# Side-chain swaps in a minibinder against a DUF3237 domain-containing protein

The target is a DUF3237 domain-containing protein from Bacillota: MNLEAEHIMTIHVQCSKDMEVRNNGAGFLRVIPIIGGRVEGKICGEVVPGGADWNTSLEADISHVCARYLIKTDDGEYIDVHNEGNIRFDINSKIKTSPKFKADIKGKYAWLNYGVYVAALDFGNQEGQVIITVYKLK

Starting binder: GPNGELVMEIDYHQYRLRIYGEEKDDYMLYEAFDVDDPEAEEAGVPLFSFELPKGSSREEIDRAIAREGARYLMEKYLNF

This is the structural model for those sequences.
């Protein structure tokens, strides 16, 4: 059985210089501030500054990512994003994560509170740019 | 321009990379260049590089690309 997924949105995240907590016994932890960005697709809006990624490196190519931030939609609603994954860089496959969302149950984006979502992570053309392509499993 | 021989071209995230290998006395030097930045390639300025023992397999080269490419990408959005 093959699962099918529908593209929901693409989140263009702008990060700034990390803050290094360094090796805490469980890996090399750095906190990467999220300072803005843009969202397009079925949801259009901006990435709200003030979030961050708690990133733990086990090896150069193996990390745990845990990003937490808000999206402000163009029509004025806020969506909480918790994007987490254990990732390994591989030249033959794309990085994938398991984002979760929280939205006002009385708002236009209440549907984000339900379902199973996956994301693909890529990098942009400028320093600090990360591109998150979000899909909902059908 | 790079001093080595072309080993492979691959897609790696937003890049199309051209990987050259140059034989040194005791090791191979691999350098990865962005196909879309010919000025950097002409200047011999790779996105990243790494060294491996002579005779390393394609699988070993792929793993090194993954490791050093990951380091480059992480440093790119952390480097301000």
């Amino acid at each position: 059985m093959n699962l099918e997924a529908e593209h929901i949105m693409t989140i263009h995240v702008q990060c700034s210089k990390d803050m290094e907590v360094r090796n805490n016994g469980a890996g090399f932890l750095r906190v990467i501030p999220i300072i803005g960005g843009r969202v397009e697709g079925k949801i259009c809006g901006e990435v709200v500054p003030g979030g961050a990624d708690w990133n733990t490196s086990l090896e150069a190519d193996i990390s745990h990512v845990c990003a937490r931030y808000l999206i402000k939609t163009d029509d004025g609603e806020y969506i909480d994003v918790h994007n987490e994954g254990n990732i390994r860089f591989d030249i033959n496959s794309k990085i994938k994560t398991s984002p979760k969302f929280k939205a006002d149950i009385k708002g236009k984006y209440a549907w984000l509170n339900y379902g199973v979502y996956v994301a693909a992570l890529d990098f942009g053309n400028q320093e600090g740019q990360v591109i998150i392509t979000v899909y909902k499993l059908k | 321009g790079p001093n080595g021989e072309l080993v492979m071209e691959i897609d790696y995230h937003q890049y199309r990379l051209r990987i050259y290998g140059e034989e040194k006395d005791d090791y191979m030097l691999y350098e990865a260049f962005d196909v879309d930045d010919p000025e950097a390639e002409e200047a011999g300025v790779p996105l990243f590089s790494f060294e491996l023992p002579k005779g390393s397999s394609r699988e070993e080269i792929d793993r090194a690309i993954a490791r050093e490419g990951a380091r480059y990408l992480m440093e790119k959005y952390l480097n301000f």

Every structure here, and every gain, loss or tie, is computed rather than measured.

## Leu78 to Phe

What happens when we swap the binder's Leu78 to Phe? Predicted affinity increases, making this the best design so far. On the binder's second helix, leucine touches target Asp18, Arg30 and Ile32. The ring leaves Arg30 but adds Cys15, Phe123 and Val130, apparently filling a hydrophobic pocket, while its backbone hydrogen-bonds to that of Asp18.

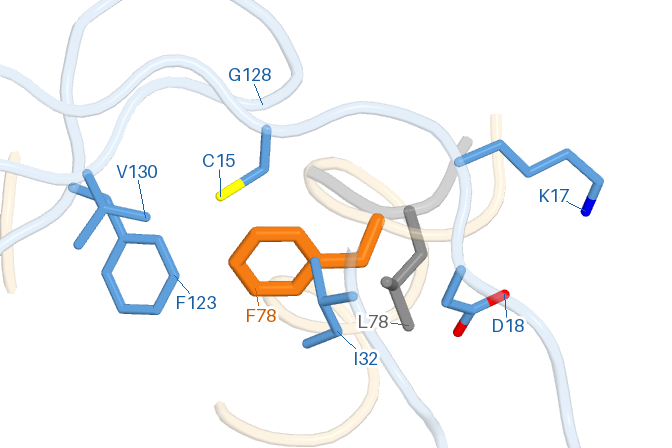
Leu78 (gray) to Phe (orange), with target residues including Cys15, Ile32 and Val130 in blue. Here and below, any dashes link polar atoms that lie close in one sampled model; the text follows the consensus of the predictions, so the two can differ.

## Ala70 to Trp, Phe78 to Lys

How about Ala70 to Trp with Phe78 to Lys? Predicted binding is far weaker, and the binder cannot be placed reliably. Tryptophan may crowd alanine's spot against target Asp61 and Phe89, and lysine may bury a charge, but neither can be blamed alone.

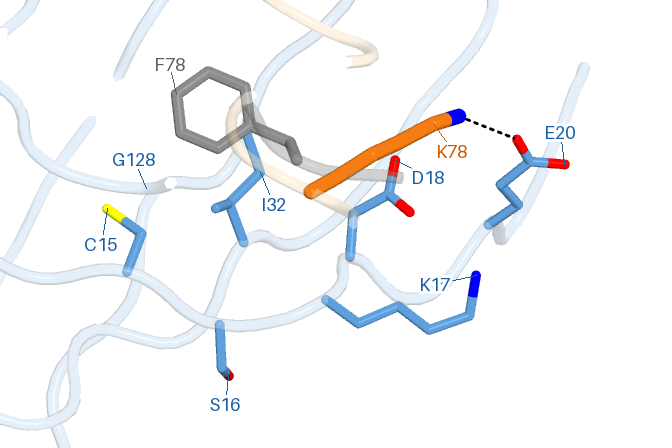
Phe78 to Lys, with target Cys15, Asp18 and Ile32.

## Leu73 to Gln, Phe80 to Val

What do Leu73 to Gln and Phe80 to Val do? They are predicted to destabilize the complex greatly, leaving its arrangement uncertain. Leucine lies against target Phe89 and Phe123, probably poor company for a polar amide. Valine may also cover less of target Ser16, Lys17 and Glu127 than the terminal ring.

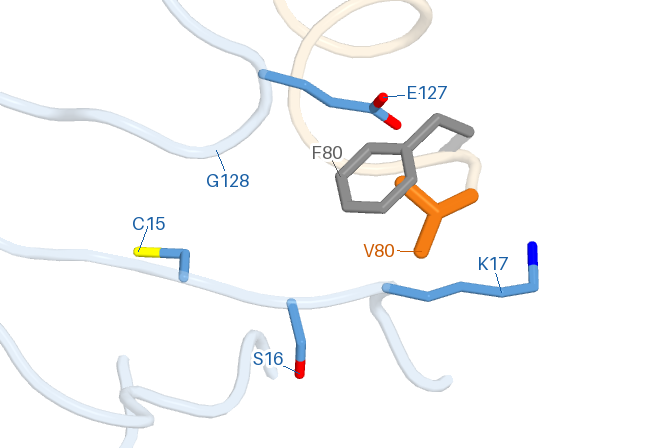
Phe80 to Val, with target Ser16, Lys17 and Glu127.

## His13 to Asn

Does His13 to Asn, in a binder loop, matter? Predicted affinity is about unchanged. Histidine touches target Phe89, Ile95 and Phe123, and asparagine only the last, so the ring's extra contacts seem worth little.

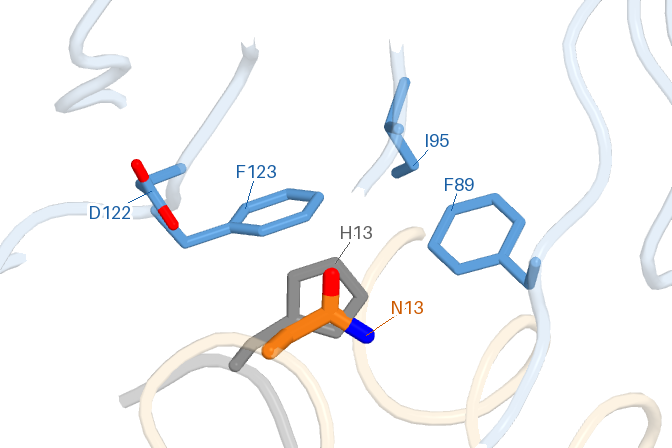
His13 to Asn, with target Phe89, Ile95 and Phe123.

## His13 to Gln, Met74 to Tyr

And His13 to Gln with Met74 to Tyr? The predicted effect is positive, and both swaps are kept. Glutamine hydrogen-bonds to the backbone of target Asp90. Where methionine touches only target Arg30, tyrosine adds Phe89 and hydrogen bonds to Asn55 and Ser63. The backbone of binder Asp11 also bonds to target Asn92. Either swap could be responsible.

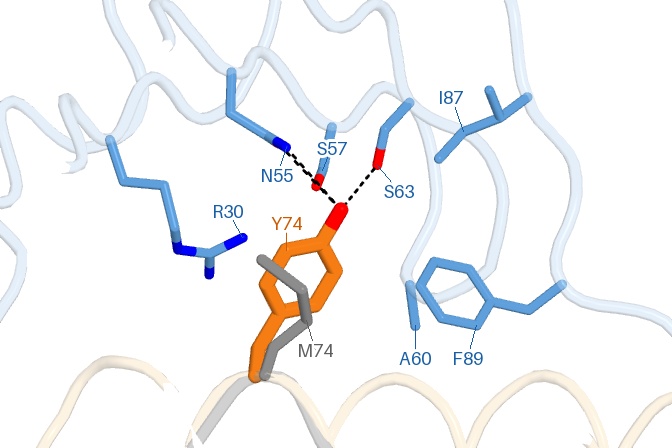
Met74 to Tyr, with target Arg30, Asn55, Ser63 and Phe89.

## Gln14 to Arg, Phe78 to Ile

What follows from Gln14 to Arg and Phe78 to Ile? Predicted affinity decreases sharply. Arginine gains target Gly124 and Asn125, but isoleucine retains only Ile32 of the pocket, and the bonds to target Asn92 and Asp90 disappear. An underfilled pocket is a plausible cause, though arginine may contribute.

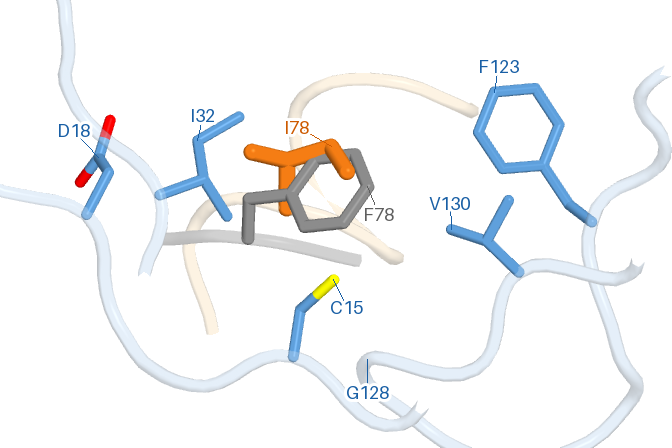
Phe78 to Ile, with target Cys15, Ile32 and Val130.

## Ala70 to Ile

How does Ala70 to Ile fare by itself? Predicted binding is weaker. This helix position trades target Asp61 for Phe123, while binder Asp11 loses its bonds to target Asn92. The extra bulk may shift the binder in its seat.

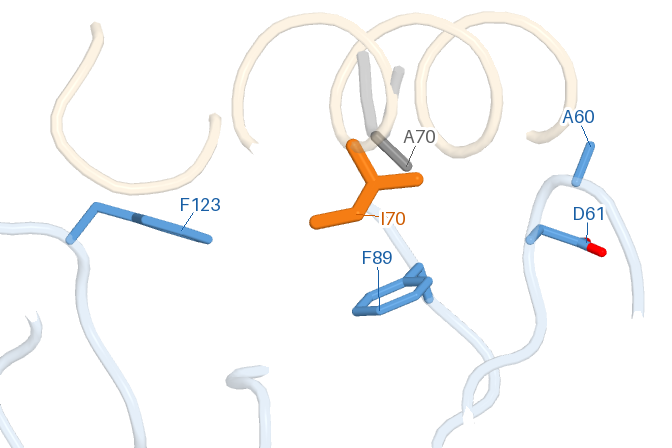
Ala70 to Ile, with target Asp61, Phe89 and Phe123.

## Ala70 to Gly

What if we go smaller, with Ala70 to Gly? The predicted effect is strongly negative. Alanine rests against target Asp61 and Phe89, whereas glycine only grazes Ala60 and Phe89. The methyl group probably fills a small space, and glycine may also loosen the helix.

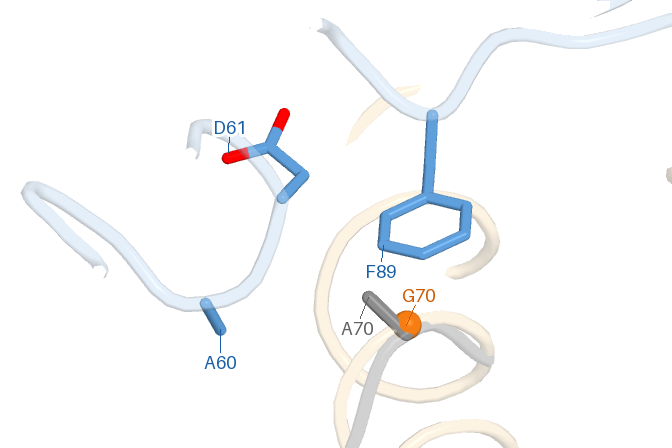
Ala70 to Gly, with target Ala60, Asp61 and Phe89.

## Asp62 to Ala

What does Asp62 to Ala change? Predicted binding stays about level. Either side chain touches target Ile91 from the helix, suggesting that the charge is dispensable.

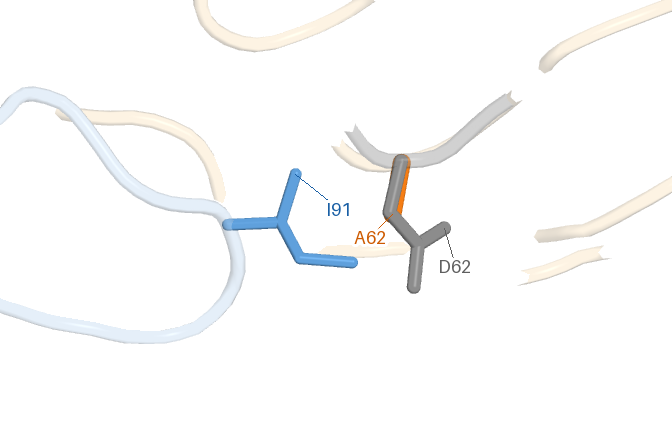
Asp62 to Ala, with target Ile91.

## Ile10 to Glu

What about Ile10 to Glu, on the binder's first strand? The predicted effect is roughly neutral. Glutamate keeps the contact with target Ile91 and adds a hydrogen bond to Asn92, perhaps offset by the cost of taking a charge partly out of water.

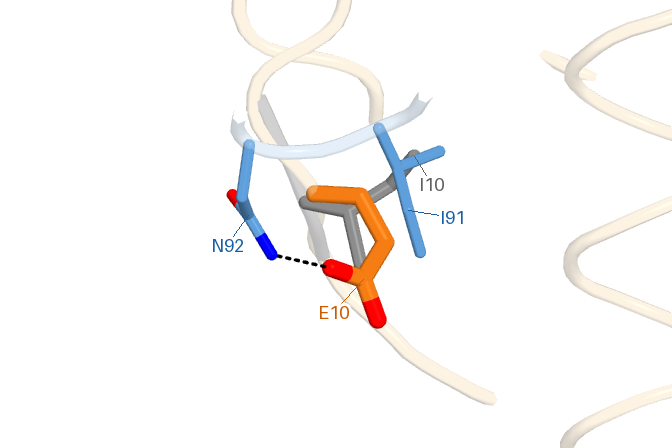
Ile10 to Glu, with target Ile91 and Asn92.

## Arg58 to Pro, Asp62 to Glu

Do Arg58 to Pro and Asp62 to Glu make a difference? Predicted affinity hardly moves. Arginine only brushes target Ile91 and proline makes no lasting contact, so there seems little to lose. Glutamate meets Ile91 as aspartate does.

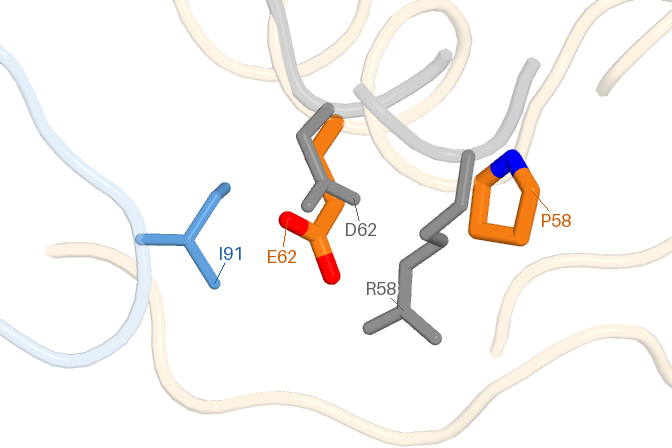
Arg58 to Pro and Asp62 to Glu, with target Ile91.

## Asp62 to Glu, Tyr77 to His

What if Asp62 to Glu comes with Tyr77 to His? Predicted binding is much the same. Glutamate still touches target Ile91. Histidine packs less widely than tyrosine but keeps target Phe123 and the backbone bond to Gly128, and bonds to the Gln126 and Gly128 backbones instead of Gly124. One polar ring apparently stands in for another.

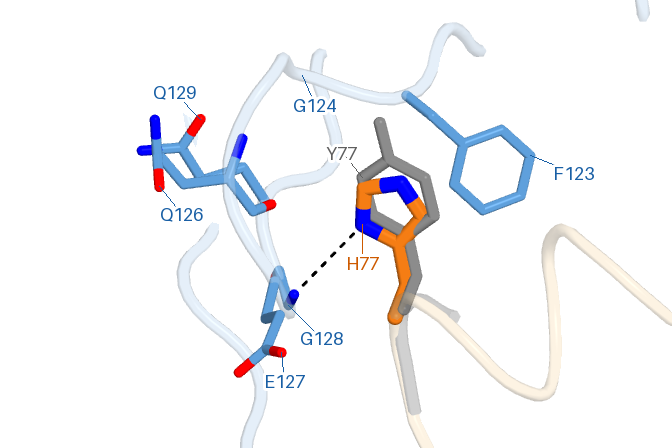
Tyr77 to His, with target Phe123, Gln126 and Gly128.

## Ile10 to Trp, Lys76 to Arg

Where do Ile10 to Trp and Lys76 to Arg lead? They are predicted to destabilize the complex severely. Tryptophan still touches target Ile91, and arginine, like lysine, only skims the loop around Glu127. Hydrogen bonds to target Asn92 and Asp90 vanish, possibly because the large ring displaces the binder's strand, though the swaps are not tested separately.

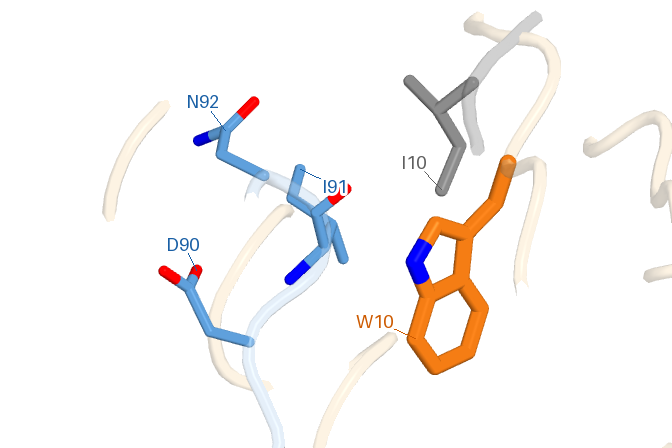
Ile10 to Trp, with target Asp90, Ile91 and Asn92.

## Arg58 to Lys, Leu73 to Met

What would you expect of Arg58 to Lys with Leu73 to Met? Predicted affinity decreases. Lysine makes no consistent contact, and methionine keeps leucine's target partners, Phe89 and Phe123. However, binder Gln13 loses target Asp90 and Ile95, and binder Gln14 loses Phe123. Methionine's shape might disturb that binder loop, but the contacts do not settle it.

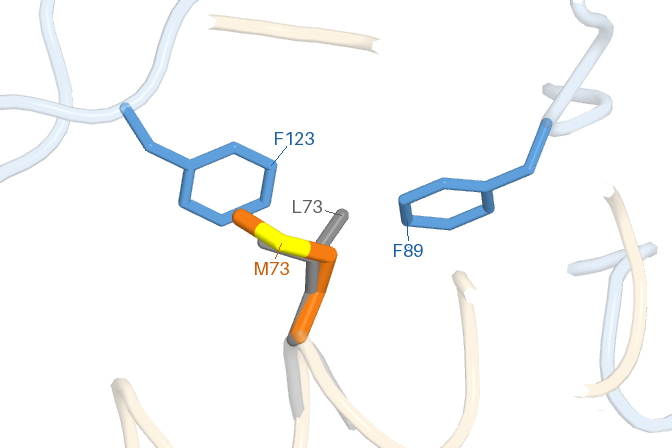
Leu73 to Met, with target Phe89 and Phe123.

## Tyr12 to Phe, Arg67 to Lys

How do Tyr12 to Phe and Arg67 to Lys fare? They are predicted to stabilize the complex, and both join the best design so far. The strand's ring touches target Phe89, Asp90 and Ile91 with or without its hydroxyl. Lysine keeps target Ala60 and Asp61 and adds a salt bridge to Glu59. That may help, but the credit belongs to the pair.

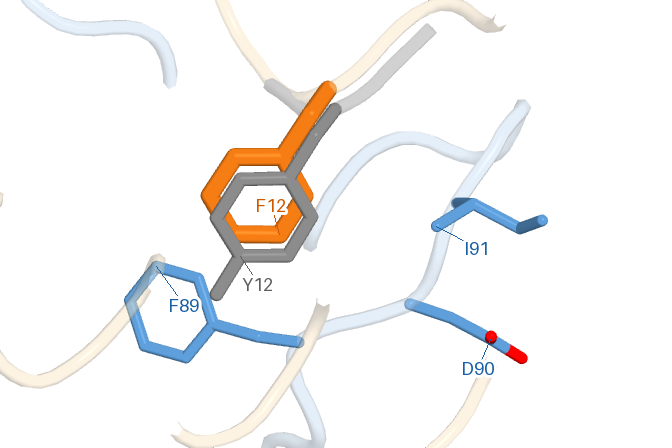
Tyr12 to Phe, with target Phe89, Asp90 and Ile91.

## Gln13 to Asp

What comes of Gln13 to Asp? The predicted effect is negative. Aspartate bonds to the backbone of target Phe123, but gives up Phe89 and Ile95 and sits near Asp122. Repulsion between the two acids is a likely cause, since uncharged asparagine sheds the same packing at little cost.

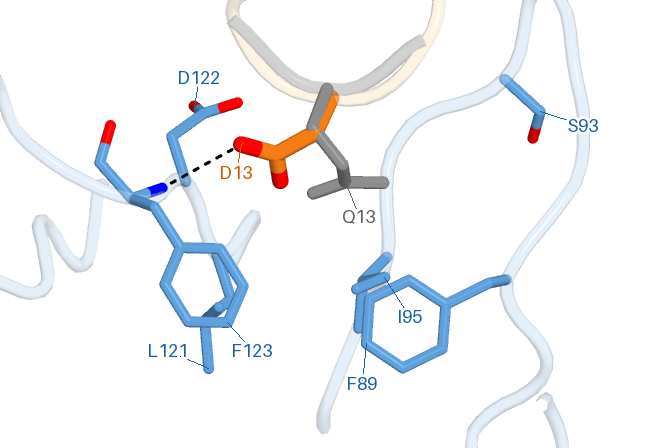
Gln13 to Asp, with target Ile95, Asp122 and Phe123.

## Ile10 to Ala

And Ile10 to Ala? Predicted binding is stronger, and the swap is carried forward. Alanine still reaches target Ile91, while binder Gln13 gains hydrogen bonds to target Lys94, Leu121 and Asp122. The smaller side chain may let the neighboring loop settle more favorably.

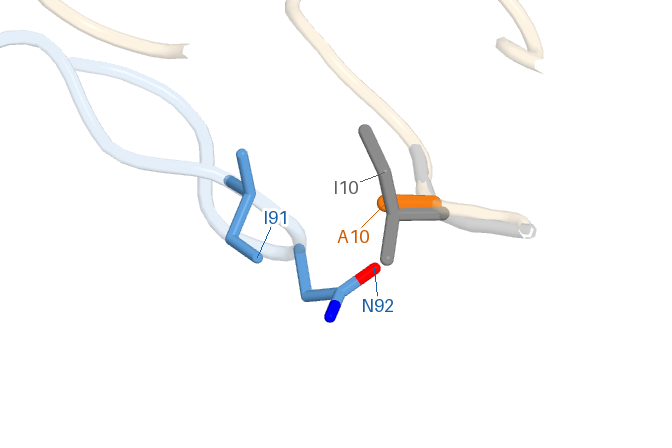
Ile10 to Ala, with target Ile91 and Asn92.

## Ala70 to Tyr, Tyr77 to Leu

What happens with Ala70 to Tyr and Tyr77 to Leu? Predicted affinity decreases steeply. The new tyrosine leaves target Asp61 for Ile95 and Phe123, and leucine drops target Gly124, Gln126 and Glu127. Binder Ala10 and Asp11 also let go of target Ile91 and Asn92. Crowding at 70 and lost coverage at 77 could both contribute.

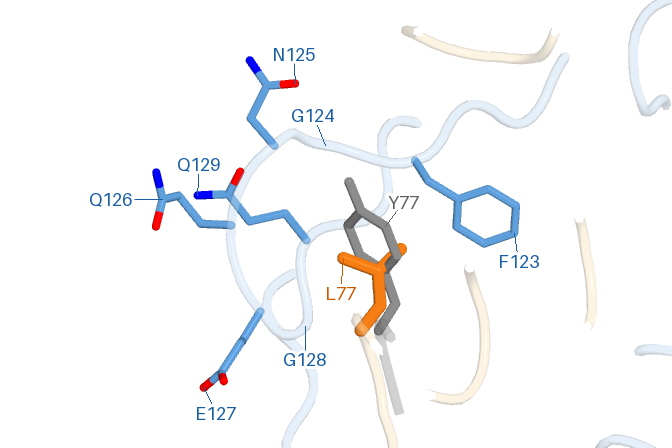
Tyr77 to Leu, with target Phe123, Gly124 and Glu127.

## Ala70 to Thr, Phe80 to Arg

How about Ala70 to Thr with Phe80 to Arg? Predicted binding is weaker than for the best design so far. Threonine adds target Ala60, and arginine forms a salt bridge with Glu127 but abandons Ser16 and Lys17. Binder Gln13 loses its recently gained hydrogen bonds. The losses seem to outweigh the additions, whichever swap matters more.

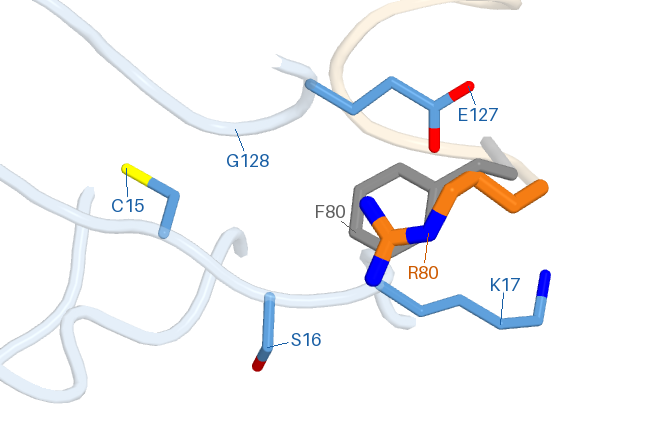
Phe80 to Arg, with target Ser16, Lys17 and Glu127.

## What this target wants

The best design overall carries Ile10 to Ala, Tyr12 to Phe, His13 to Gln, Arg67 to Lys, Met74 to Tyr and Leu78 to Phe. Its interface is modelled with confidence, and its predicted binding is far stronger than at the start.

Its sequence: GPNGELVMEADFQQYRLRIYGEEKDDYMLYEAFDVDDPEAEEAGVPLFSFELPKGSSREEIDRAIAKEGARYLYEKYFNF

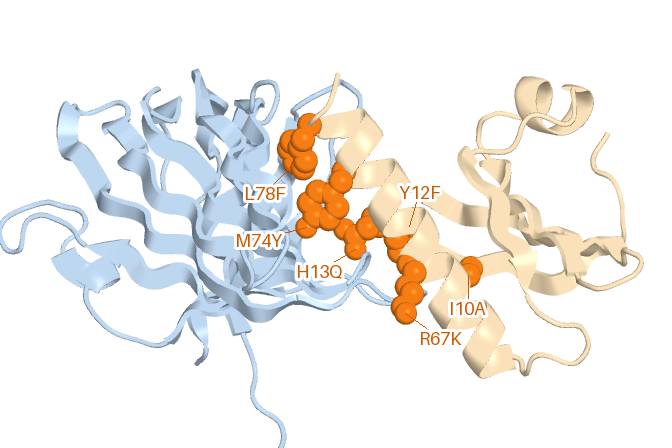
The final complex, with the target pale blue, the binder pale orange and side chains changed from the start as orange spheres.

Along the binder's second helix, the predictions favor Phe78 in the pocket lined by target Cys15, Ile32, Phe123 and Val130, and Ala70 against target Phe89. Glycine and isoleucine both do worse at 70. Paired swaps give less direct support for binder Lys67, Leu73, a hydrogen-bonding Tyr74, a polar ring at 77 and the terminal Phe80.

On the binder's strand and loop, they favor a small residue at 10 beside target Ile91, with an aromatic ring retained at 12 and an uncharged hydrogen-bonding side chain at 13. Binder positions 58 and 62 appear tolerant.

The predictions argue against an acid at 13 facing target Asp122, extra bulk at 70 and, less certainly, a large ring at 10 or the loss of the ring at 78.